The target is a PemK/MazF family toxin from a type II toxin-antitoxin system of Sphingomonas, and the sequence used may be a single domain of it. The site is a helical stretch near its C-terminus, together with neighbouring loops. The binder is an antibody Fv.

Target sequence: MALTRGDVVLVAEGKPRPVVIIQSDSLPTPDAVLICPLTSFLIDAPIYRPTIGPSATNGLIVTSQLMLDRVTPARRTRIDRAIGRLSDPDMERLALALIVLLDLVG

Starting design: VH: EVQLVESGGGLVQPGGSLRLSCAASGFRFKLTSFHWVRQAPGKGLEWVASIIVVLGRSYYADSVKGRFTISADTSKNTAYLQMNSLRAEDTAVYYCARTDISTPAGWALDYWGQGTLVTVSS VL: DIQMTQSPSSLSASVGDRVTITCRASQSVSIMLAWYQQKPGKAPKLLIYSATKLLSGVPSRFSGSRSGTDFTLTISSLQPEDFATYYCQQYFDYPYTFGQGTKVEIK

Modelled complex:
Amino acid sequence: MALTRGDVVLVAEGKPRPVVIIQSDSLPTPDAVLICPLTSFLIDAPIYRPTIGPSATNGLIVTSQLMLDRVTPARRTRIDRAIGRLSDPDMERLALALIVLLDLVG
Amino acid sequence: EVQLVESGGGLVQPGGSLRLSCAASGFRFKLTSFHWVRQAPGKGLEWVASIIVVLGRSYYADSVKGRFTISADTSKNTAYLQMNSLRAEDTAVYYCARTDISTPAGWALDYWGQGTLVTVSS
Amino acid sequence: DIQMTQSPSSLSASVGDRVTITCRASQSVSIMLAWYQQKPGKAPKLLIYSATKLLSGVPSRFSGSRSGTDFTLTISSLQPEDFATYYCQQYFDYPYTFGQGTKVEIK
């Protein structure tokens, strides 16, 4: 399965969980890919838990949050299927929040 | 204190060009997104363009695509709107507004400039 | 494109009245909805973000609510300084769009 940055996919490691592929398409790694988990358990933490609204495009059925504090590799063999893609504004929100969280601009 | 100061408005003939400036101070320019919102006389608000400065990504309303260009210069802490091929329907007050993810307002337009008037008339 | 339909277009009310303004999105915008106040000759000011959250420094008589794609701005006890035009705005997806505005006039 071809995986692209911004894809919303299901990972079957324990409970099935939606995640976003965040790894650059130009920097592939052999066994795993960096992902950001999605959760429907919402908290008031707008920078490291940005809210993503459900849409037909992203394949989510409930309001979810990106877990930017839980970026982790996922084995490629554990990725079940793509369910959608994040919209452009949601990808920009993810990128900017991650820059702030990791203090990449100082 | 946060300040956004627009300049560059004026009277221009149809087909002409203007460049609007939005001088920013009192916050970290590079971590900010800038938005141009216009208001025709006696009318409501219309989003025109946005730029996410650190990502270099820009977005435009369909009514201005191909004619307007939003940009930012981090060395001058200034956002710009280059307006080409101006039409009568572009006549409006143009506001510069920002979003700053590090504030509680997050992705909303929490500060607005005073506006600059653009009049497109023969 | 996501259309924001705002109602009423205008209203007149007395000081102390409860005022309700509604805004309906043509499709889901999640909680990504803001309310702005604009006085004549001035720039808009942010009142409410994330559909329900009051910006610091905004009087507590202002509140926002959401039911699906229907959003409401409420002024619990109208004051003379609340004479203005109010706009909703979605920031869920591009193009960002505003409602047509609601002019609130003091009777």
């Amino acid at each position: 399965m071809a995986l692209t940055r911004g894809d919303v996919v299901l990972v079957a490691e324990g409970k099935p969980r939606p995640v976003v592929i965040i790894q650059s398409d130009s920097l592939p790694t052999p066994d795993a890919v960096l992902i950001c988990p999605l959760t429907s358990f919402l908290i008031d933490a707008p920078i490291y838990r940005p809210t993503i609204g459900p849409s037909a495009t992203n394949g989510l059925i409930v309001t979810s949050q990106l877990m930017l504090d839980r970026v982790t590799p996922a084995r490629r063999t554990r990725i079940d299927r793509a369910i959608g893609r994040l919209s452009d504004p949601d990808m920009e929100r993810l990128a900017l929040a991650l820059i702030v969280l990791l203090d990449l601009v100082g | 204190e946060v300040q956004l100061v627009e300049s560059g408005g004026g009277l221009v003939q149809p087909g002409g060009s203007l460049r609007l400036s939005c001088a920013a101070s009192g916050f970290r320019f590079k971590l900010t997104s800038f938005h141009w919102v216009r208001q025709a006389p006696g009318k409501g608000l219309e989003w025109v363009a946005s730029i996410i400065v650190v990502l270099g990504r820009s977005y435009y309303a369909d009514s201005v695509k191909g004619r307007f260009t939003i940009s930012a210069d981090t060395s001058k802490n200034t956002a710009y709107l280059q307006m080409n091929s101006l039409r009568a329907e572009d006549t409006a007050v143009y506001y510069c507004a920002r979003t700053d993810i590090s504030t509680p307002a997050g992705w909303a337009l929490d500060y607005w400039g005073q506006g600059t008037l653009v009049t497109v008339s023969s | 494109d996501i259309q924001m339909t705002q109602s009423p277009s205008s209203l007149s009310a007395s000081v102390g009245d409860r005022v309700t303004i509604t805004c309906r999105a043509s499709q889901s915008v999640s909680i990504m909805l803001a309310w702005y106040q604009q006085k004549p000759g001035k720039a808009p000011k942010l009142l409410i973000y994330s559909a329900t959250k009051l910006l610091s420094g905004v009087p507590s008589r202002f509140s926002g609510s959401r039911s699906g794609t229907d959003f409401t701005l409420t002024i619990s006890s109208l004051q003379p300084e609340d004479f203005a035009t109010y706009y909703c705005q979605q920031y869920f997806d591009y193009p960002y769009t505003f409602g047509q505005g609601t002019k609130v006039e003091i009777k």

Numbering is sequential along each chain, not by an antibody scheme. Binder residues are labelled heavy or light, and unlabelled residues belong to the target. Every structure and every gain, loss or tie described here is computed, not measured. Each mutant is built on the best design so far, and its substitutions are kept only if it ranks higher.

## Mutant 1: heavy 28 and 101

With heavy arginine 28 to tyrosine and heavy isoleucine 101 to tryptophan, predicted binding is greatly reduced. Heavy Arg28 grazes Val105 and Gly106, while heavy Ile101, in CDR-H3, packs against Leu96, Ala97 and Val100. Tryptophan may be too bulky there, but the mutant has no reliable pose to show which substitution is responsible.

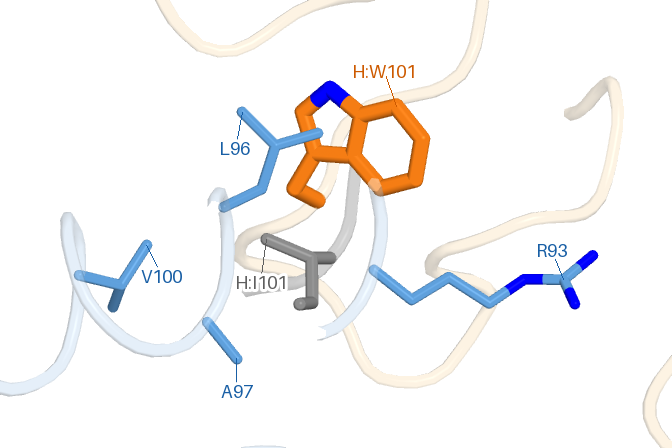
Heavy isoleucine 101 to tryptophan near Leu96, Ala97 and Val100, with the old side chain gray, the new one orange and target residues blue. The close-ups each come from a single predicted structure, whose polar contacts are dashed; only those that persist from model to model count as bonds in the text.

## Mutant 2: heavy 55 and light 30

Heavy leucine 55 to tyrosine with light serine 30 to valine is predicted to be neutral. Heavy 55, in CDR-H2, shifts from Glu92 and Ala95 to Ala95 and Leu96, and light Val30 settles against Gly53. Light Phe92 trades its Gly53 contact for a backbone hydrogen bond to Arg93, while light Tyr94 leaves Pro89 and light Tyr96 loses its bond to Arg93. Gains and losses may cancel.

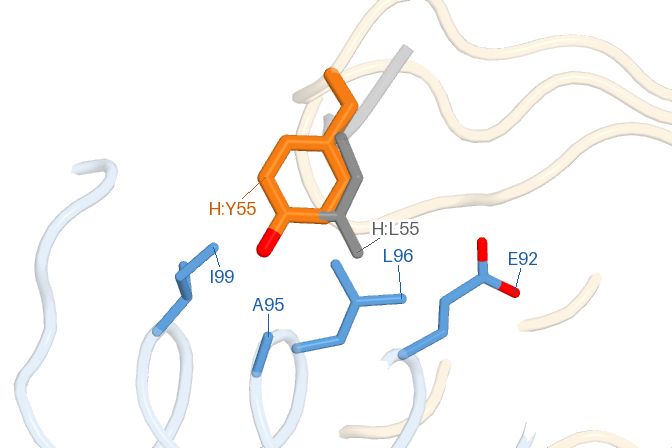
Heavy leucine 55 to tyrosine beside Glu92, Ala95 and Leu96.

## Mutant 3: heavy 31 and light 92

The mutant with heavy leucine 31 to histidine and light phenylalanine 92 to leucine ranks far lower. The original residues lie against Val105 and Gly53, respectively. A polar histidine facing valine, or the loss of the flat phenyl ring, could be costly, but the new complex is too uncertain to tell.

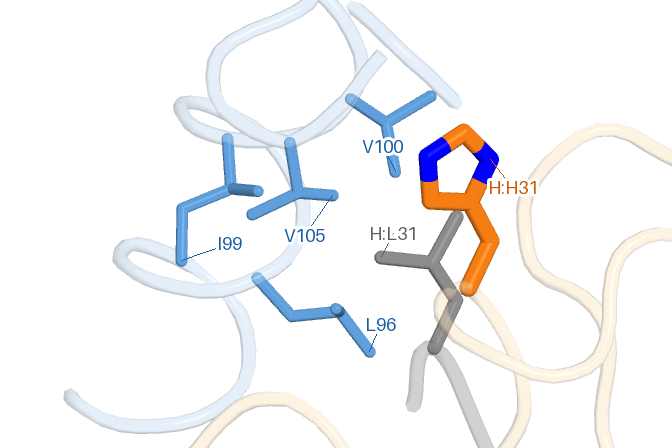
Heavy leucine 31 to histidine near Ile99, Val100 and Val105.

## Mutant 4: light 30 and 91

Light serine 30 to glutamine and light tyrosine 91 to glutamine leave predicted binding essentially unchanged. Light Gln30 reaches Gly53 as light Phe92 leaves it. Light 91 keeps its hydrogen bond to Arg93, which uses the backbone and so needs no particular side chain. The bond from light Tyr96 to Arg93 again disappears without evident cost.

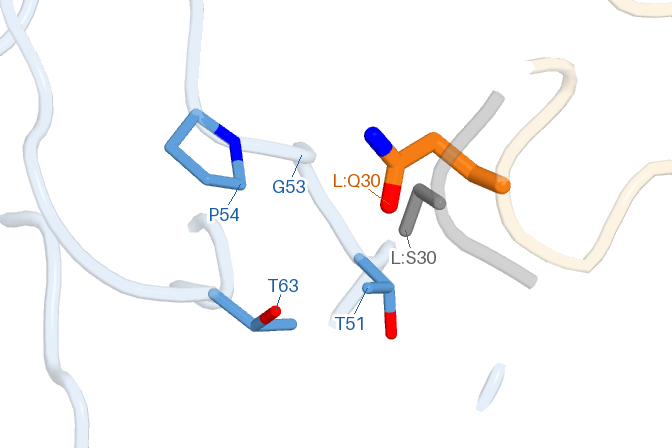
Light serine 30 to glutamine near Thr51, Gly53 and Thr63.

## Mutant 5: light 93 and 96

Combining light aspartate 93 to glutamate with light tyrosine 96 to phenylalanine is predicted to be deleterious. Light Asp93 only brushes Ser87 and Pro89, and light Tyr96 hydrogen bonds to Arg93. Phenylalanine lacks the necessary hydroxyl, yet mutants 2 and 4 tolerate losing that bond. With no dependable pose, the drop remains unexplained.

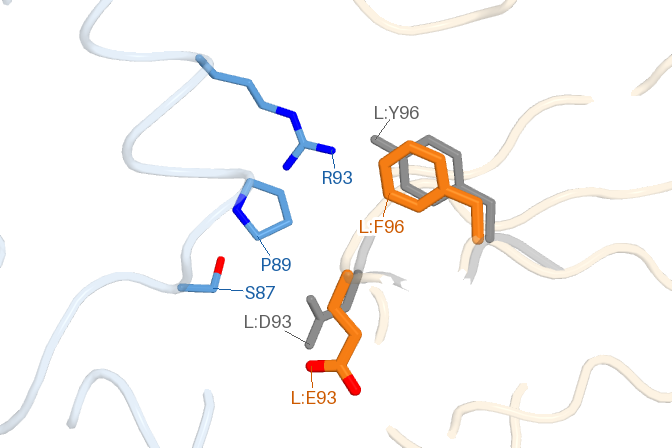
Light aspartate 93 to glutamate and light tyrosine 96 to phenylalanine near Ser87, Pro89 and Arg93.

## Mutant 6: light 53 and 91

Light lysine 53 to tyrosine plus light tyrosine 91 to glutamine ranks about level with the starting design. The salt bridge from light Lys53, in CDR-L2, to Asp44 is lost, and the tyrosine finds no lasting partner. Light Gln91 keeps the backbone bond to Arg93, while heavy Trp107 leaves Leu96. The salt bridge appears dispensable.

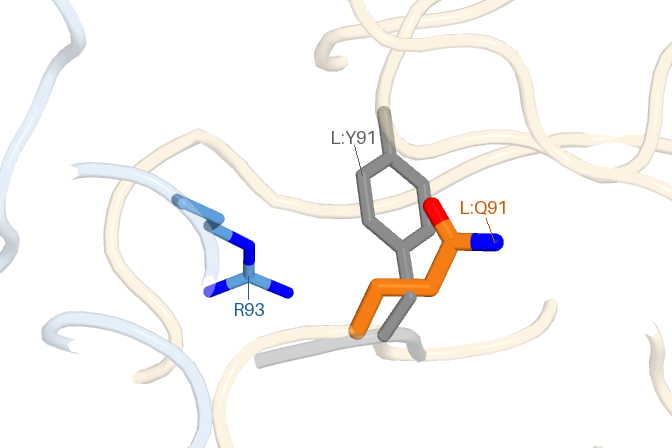
Light tyrosine 91 to glutamine beside Arg93.

## Mutant 7: heavy 54 and 102

After heavy valine 54 to threonine and heavy serine 102 to arginine, predicted binding is about the same. Threonine has much the same shape as valine and preserves the packing against Ile99. Heavy Arg102 lies against Val100, whereas the serine only skims Ile47, but the added contact brings no clear benefit.

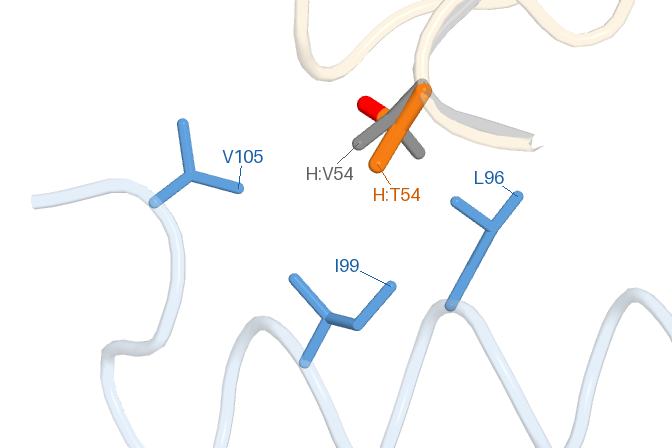
Heavy valine 54 to threonine near Leu96, Ile99 and Val105.

## Mutant 8: heavy 55 and light 96

Heavy leucine 55 to phenylalanine with light tyrosine 96 to arginine is predicted to be strongly deleterious. The original residues contact Glu92 and Ala95, and Arg93, respectively, and the mutant cannot be placed with confidence. Since mutant 2 tolerates a ring at heavy 55, the likelier cause is repulsion between light Arg96 and Arg93.

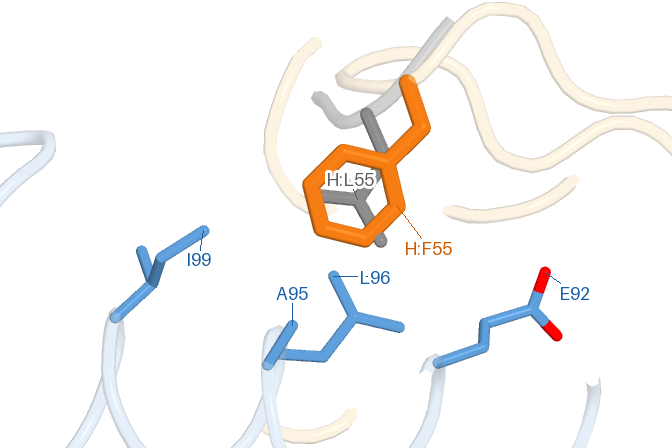
Heavy leucine 55 to phenylalanine beside Glu92, Ala95 and Leu96.

## Mutant 9: light 32 and 92

With light methionine 32 to tyrosine and light phenylalanine 92 to tyrosine, predicted binding is greatly improved, and both are carried forward. Light Tyr32, in CDR-L1, keeps the packing on Arg93 and adds a hydrogen bond to the Thr51 backbone. Light Tyr92, in CDR-L3, moves from Gly53 to lie against Pro89 and Arg93, bonding to Ser87 and, through a backbone hydrogen bond, to Arg93. Elsewhere, heavy Arg28 gains a salt bridge with Asp103, heavy Leu55 loosens from Glu92 and Ala95, and light Tyr91 loses its Arg93 bond. Tyrosine probably suits this region because it offers both a packing surface and a hydroxyl, though the credit belongs to the pair.

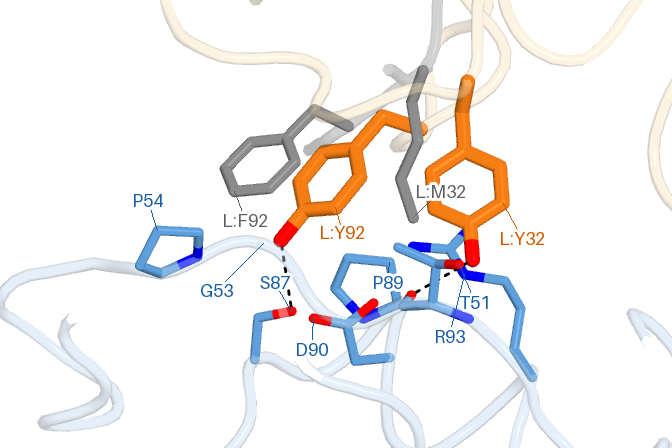
Light methionine 32 to tyrosine and light phenylalanine 92 to tyrosine around Thr51, Ser87, Pro89 and Arg93.

## Mutant 10: heavy 102 and light 30

Heavy serine 102 to threonine with light serine 30 to valine ranks higher and becomes the best design so far. Heavy 102 only grazes Ile47 and Val100 either way, whereas light Val30 turns a glancing contact with Gly53 into packing. A small nonpolar group may fit well over glycine, although the same valine gives no net gain in mutant 2.

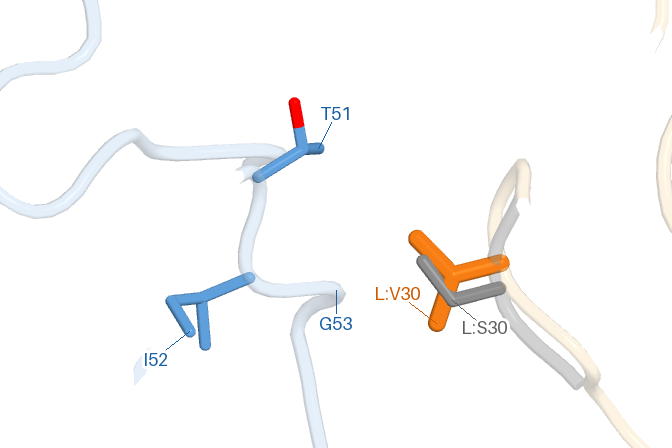
Light serine 30 to valine beside Thr51, Ile52 and Gly53.

## Mutant 11: heavy 101 and light 93

Heavy isoleucine 101 to tyrosine and light aspartate 93 to valine are together predicted to be neutral. The ring keeps Leu96 but gives up Ala97 and Val100, and light Val93 rests on Pro89 as the aspartate does. Heavy Arg28 loses a bond to the Gly106 backbone, heavy Trp107 its Ala97 contact, and light Tyr32 a bond to Arg93. These contacts seem individually nonessential.

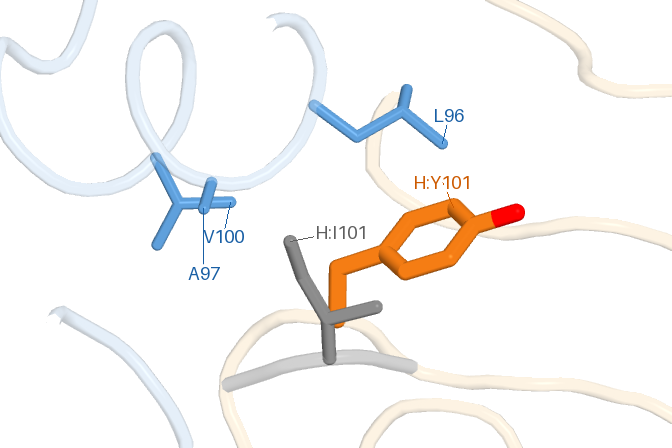
Heavy isoleucine 101 to tyrosine near Leu96, Ala97 and Val100.

## Mutant 12: heavy 31 and light 91

Predicted binding is unchanged by heavy leucine 31 to isoleucine and light tyrosine 91 to phenylalanine. Heavy Ile31, in CDR-H1, keeps Val105 and adds Val100, while heavy Trp107 leaves Ala97. Either ring at light 91 makes only slight contact with Arg93. Both substitutions are conservative, which may explain the tie.

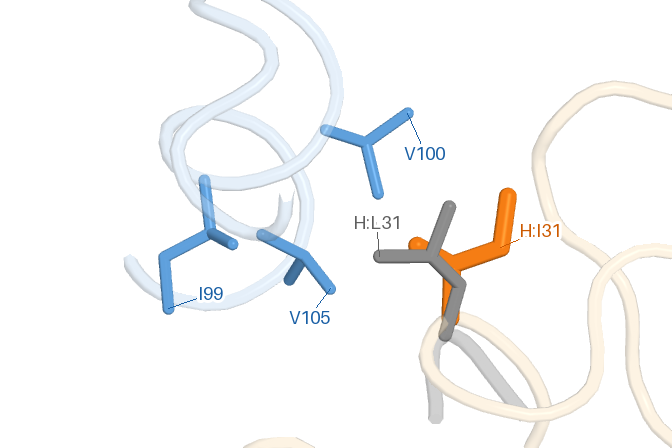
Heavy leucine 31 to isoleucine near Ile99, Val100 and Val105.

## Mutant 13: heavy 55 and light 32

The mutant carrying heavy leucine 55 to glutamine and light tyrosine 32 to phenylalanine ranks lower. Heavy 55 touches the helix only weakly before and after. Light Phe32 still packs against Arg93 but loses the hydrogen bonds to it and to the Thr51 backbone. The missing hydroxyl is the more plausible cause, though the glutamine may contribute.

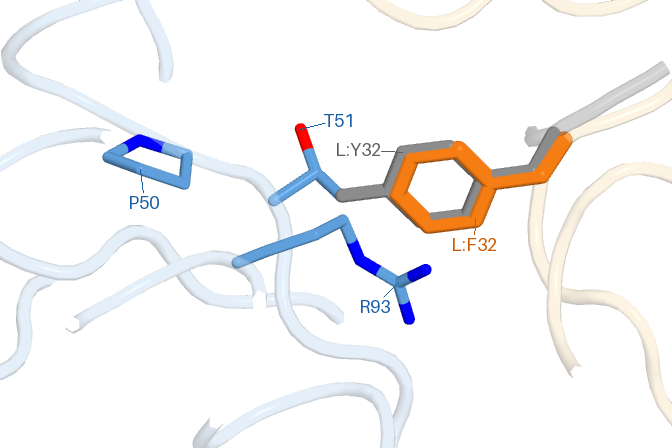
Light tyrosine 32 to phenylalanine beside Pro50, Thr51 and Arg93.

## Mutant 14: heavy 52 and 102

Heavy isoleucine 52 to valine with heavy threonine 102 to serine leaves the ranking about where it is. The shorter heavy Val52, in CDR-H2, holds Leu96 but loses Glu92, and heavy Val54 comes off Val105. Heavy Ser102 brushes the same residues as the threonine, and its apparent tolerance suggests that light Val30 matters more in mutant 10.

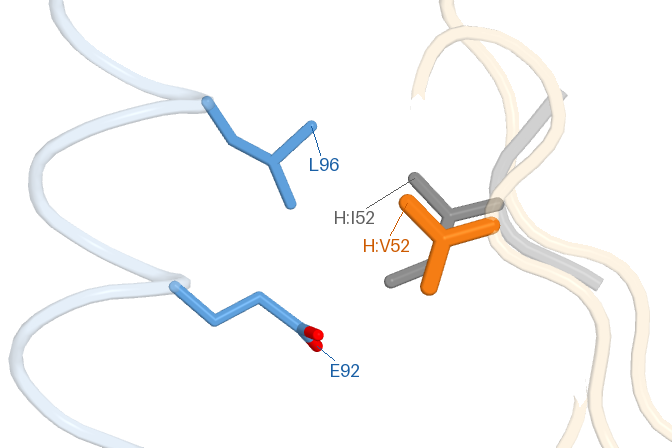
Heavy isoleucine 52 to valine beside Glu92 and Leu96.

## Mutant 15: heavy 102 and light 32

With heavy threonine 102 to phenylalanine and light tyrosine 32 to alanine, predicted binding is sharply reduced. No trustworthy pose emerges. Alanine removes both the ring against Arg93 and the hydroxyl, so a larger loss than in mutant 13 makes sense. The phenylalanine could also crowd Ile47 and Val100, although a long, flexible arginine is tolerated there in mutant 7.

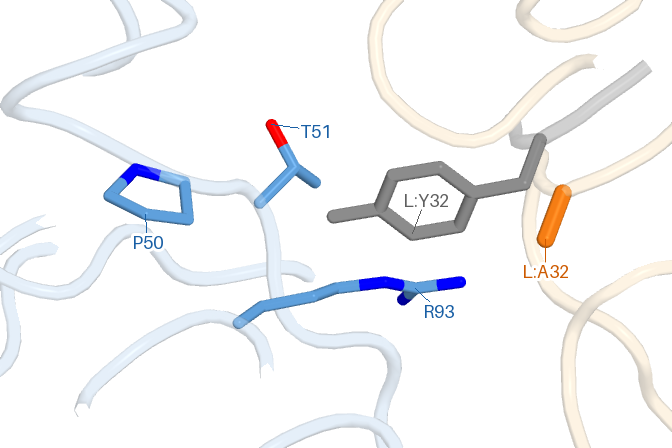
Light tyrosine 32 to alanine near Pro50, Thr51 and Arg93.

## Mutant 16: heavy 101 and light 53

Heavy isoleucine 101 to valine together with light lysine 53 to glutamate is predicted to be deleterious. Heavy Val101 loses the packing on Leu96, Ala97 and Val100, merely skimming Ile47 and Val100. Light Glu53 puts a negative charge close to Asp44. Since losing that salt bridge is tolerated in mutant 6, repulsion, weaker helix packing or both probably account for the drop.

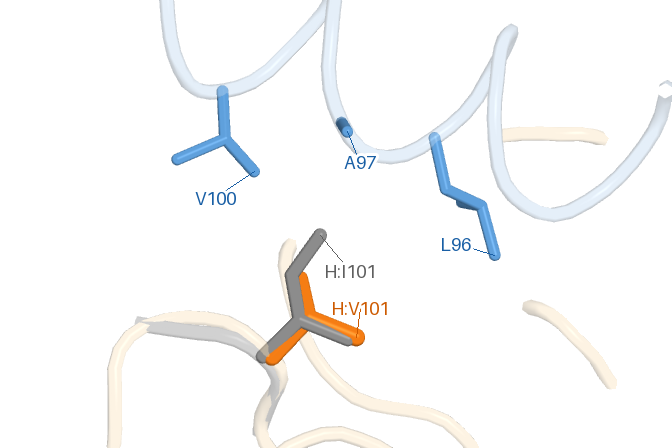
Heavy isoleucine 101 to valine near Leu96, Ala97 and Val100.

## Mutant 17: heavy 101 and 107

Heavy isoleucine 101 to phenylalanine with heavy tryptophan 107 to histidine is predicted to be beneficial, and both are kept. Heavy Phe101 packs only against Leu96. Heavy His107 gives up the tryptophan's packing on Pro50, Arg93 and Ala97, just grazing Arg93 and Leu96. Light Tyr91 regains its backbone bond to Arg93, light Tyr92 shifts its packing from Arg93 to Asp90, and light Tyr32 loses its Arg93 bond. The smaller histidine may make room for the new ring, but the contacts do not clearly explain the gain.

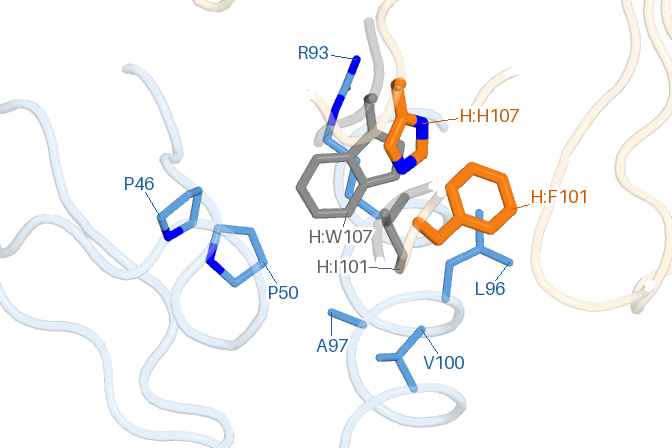
Heavy isoleucine 101 to phenylalanine and heavy tryptophan 107 to histidine around Pro50, Arg93, Leu96 and Ala97.

## Mutant 18: heavy 52 and light 31

Heavy isoleucine 52 to threonine plus light isoleucine 31 to tyrosine ranks lower. Heavy Thr52 keeps Leu96 and hydrogen bonds to Glu92, which heavy Leu55 now also contacts. Light Tyr31 loses the isoleucine's close fit with Thr51. Light Tyr92 regains packing on Arg93 but loses Pro89 and its bonds to Ser87 and Asp90. These light-chain losses may outweigh the new bond.

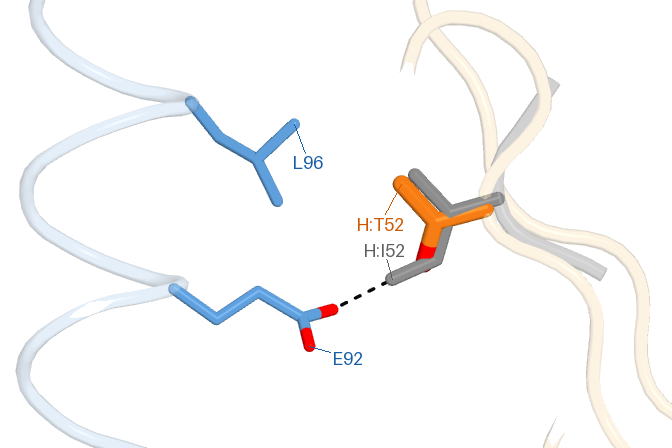
Heavy isoleucine 52 to threonine beside Glu92 and Leu96.

## The resulting design

The best design overall is mutant 17, which ranks far higher than the start and has a confidently predicted interface. It carries light Val30, Tyr32 and Tyr92, and heavy Phe101, Thr102 and His107.

Final design: VH: EVQLVESGGGLVQPGGSLRLSCAASGFRFKLTSFHWVRQAPGKGLEWVASIIVVLGRSYYADSVKGRFTISADTSKNTAYLQMNSLRAEDTAVYYCARTDFTTPAGHALDYWGQGTLVTVSS VL: DIQMTQSPSSLSASVGDRVTITCRASQSVVIYLAWYQQKPGKAPKLLIYSATKLLSGVPSRFSGSRSGTDFTLTISSLQPEDFATYYCQQYYDYPYTFGQGTKVEIK

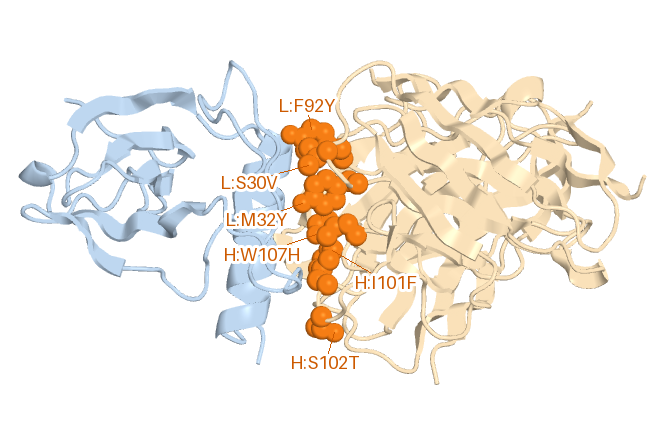
The whole final complex, with the target pale blue, the binder pale orange and side chains that differ from the start as orange spheres.

## What the target wants

The predictions most clearly favor tyrosines at light 32 and 92. The first packs against Arg93 and bonds to the Thr51 backbone, while the second covers Pro89 and Asp90 and bonds to Ser87, Asp90 and Arg93. Beside them, light Val30 and Ile31 supply compact nonpolar contacts with Gly53 and Thr51. Light 91 bonds to Arg93 through its backbone and tolerates varied side chains.

On the heavy chain, the models favor mostly hydrophobic cover for Leu96, Ile99, Val100 and Val105, provided by positions 31, 52, 54, 55 and 101. Heavy Phe101 does best in partnership with His107, and serine or threonine suffices at heavy 102. Polar partners complete the modelled interface: heavy Arg57 and Tyr59 meet Glu92, heavy Arg28 meets Asp103, and light Lys53 meets Asp44, though that last bridge appears optional.

The predictions argue against removing the hydroxyl or ring of light Tyr32, replacing light Tyr96, or placing like charges near Arg93 or Asp44. Valine or tryptophan at heavy 101, histidine at heavy 31, leucine at light 92 and tyrosine at light 31 also appear only in lower-ranking mutants. All these warnings come from paired substitutions, so the blame on any single residue is an inference.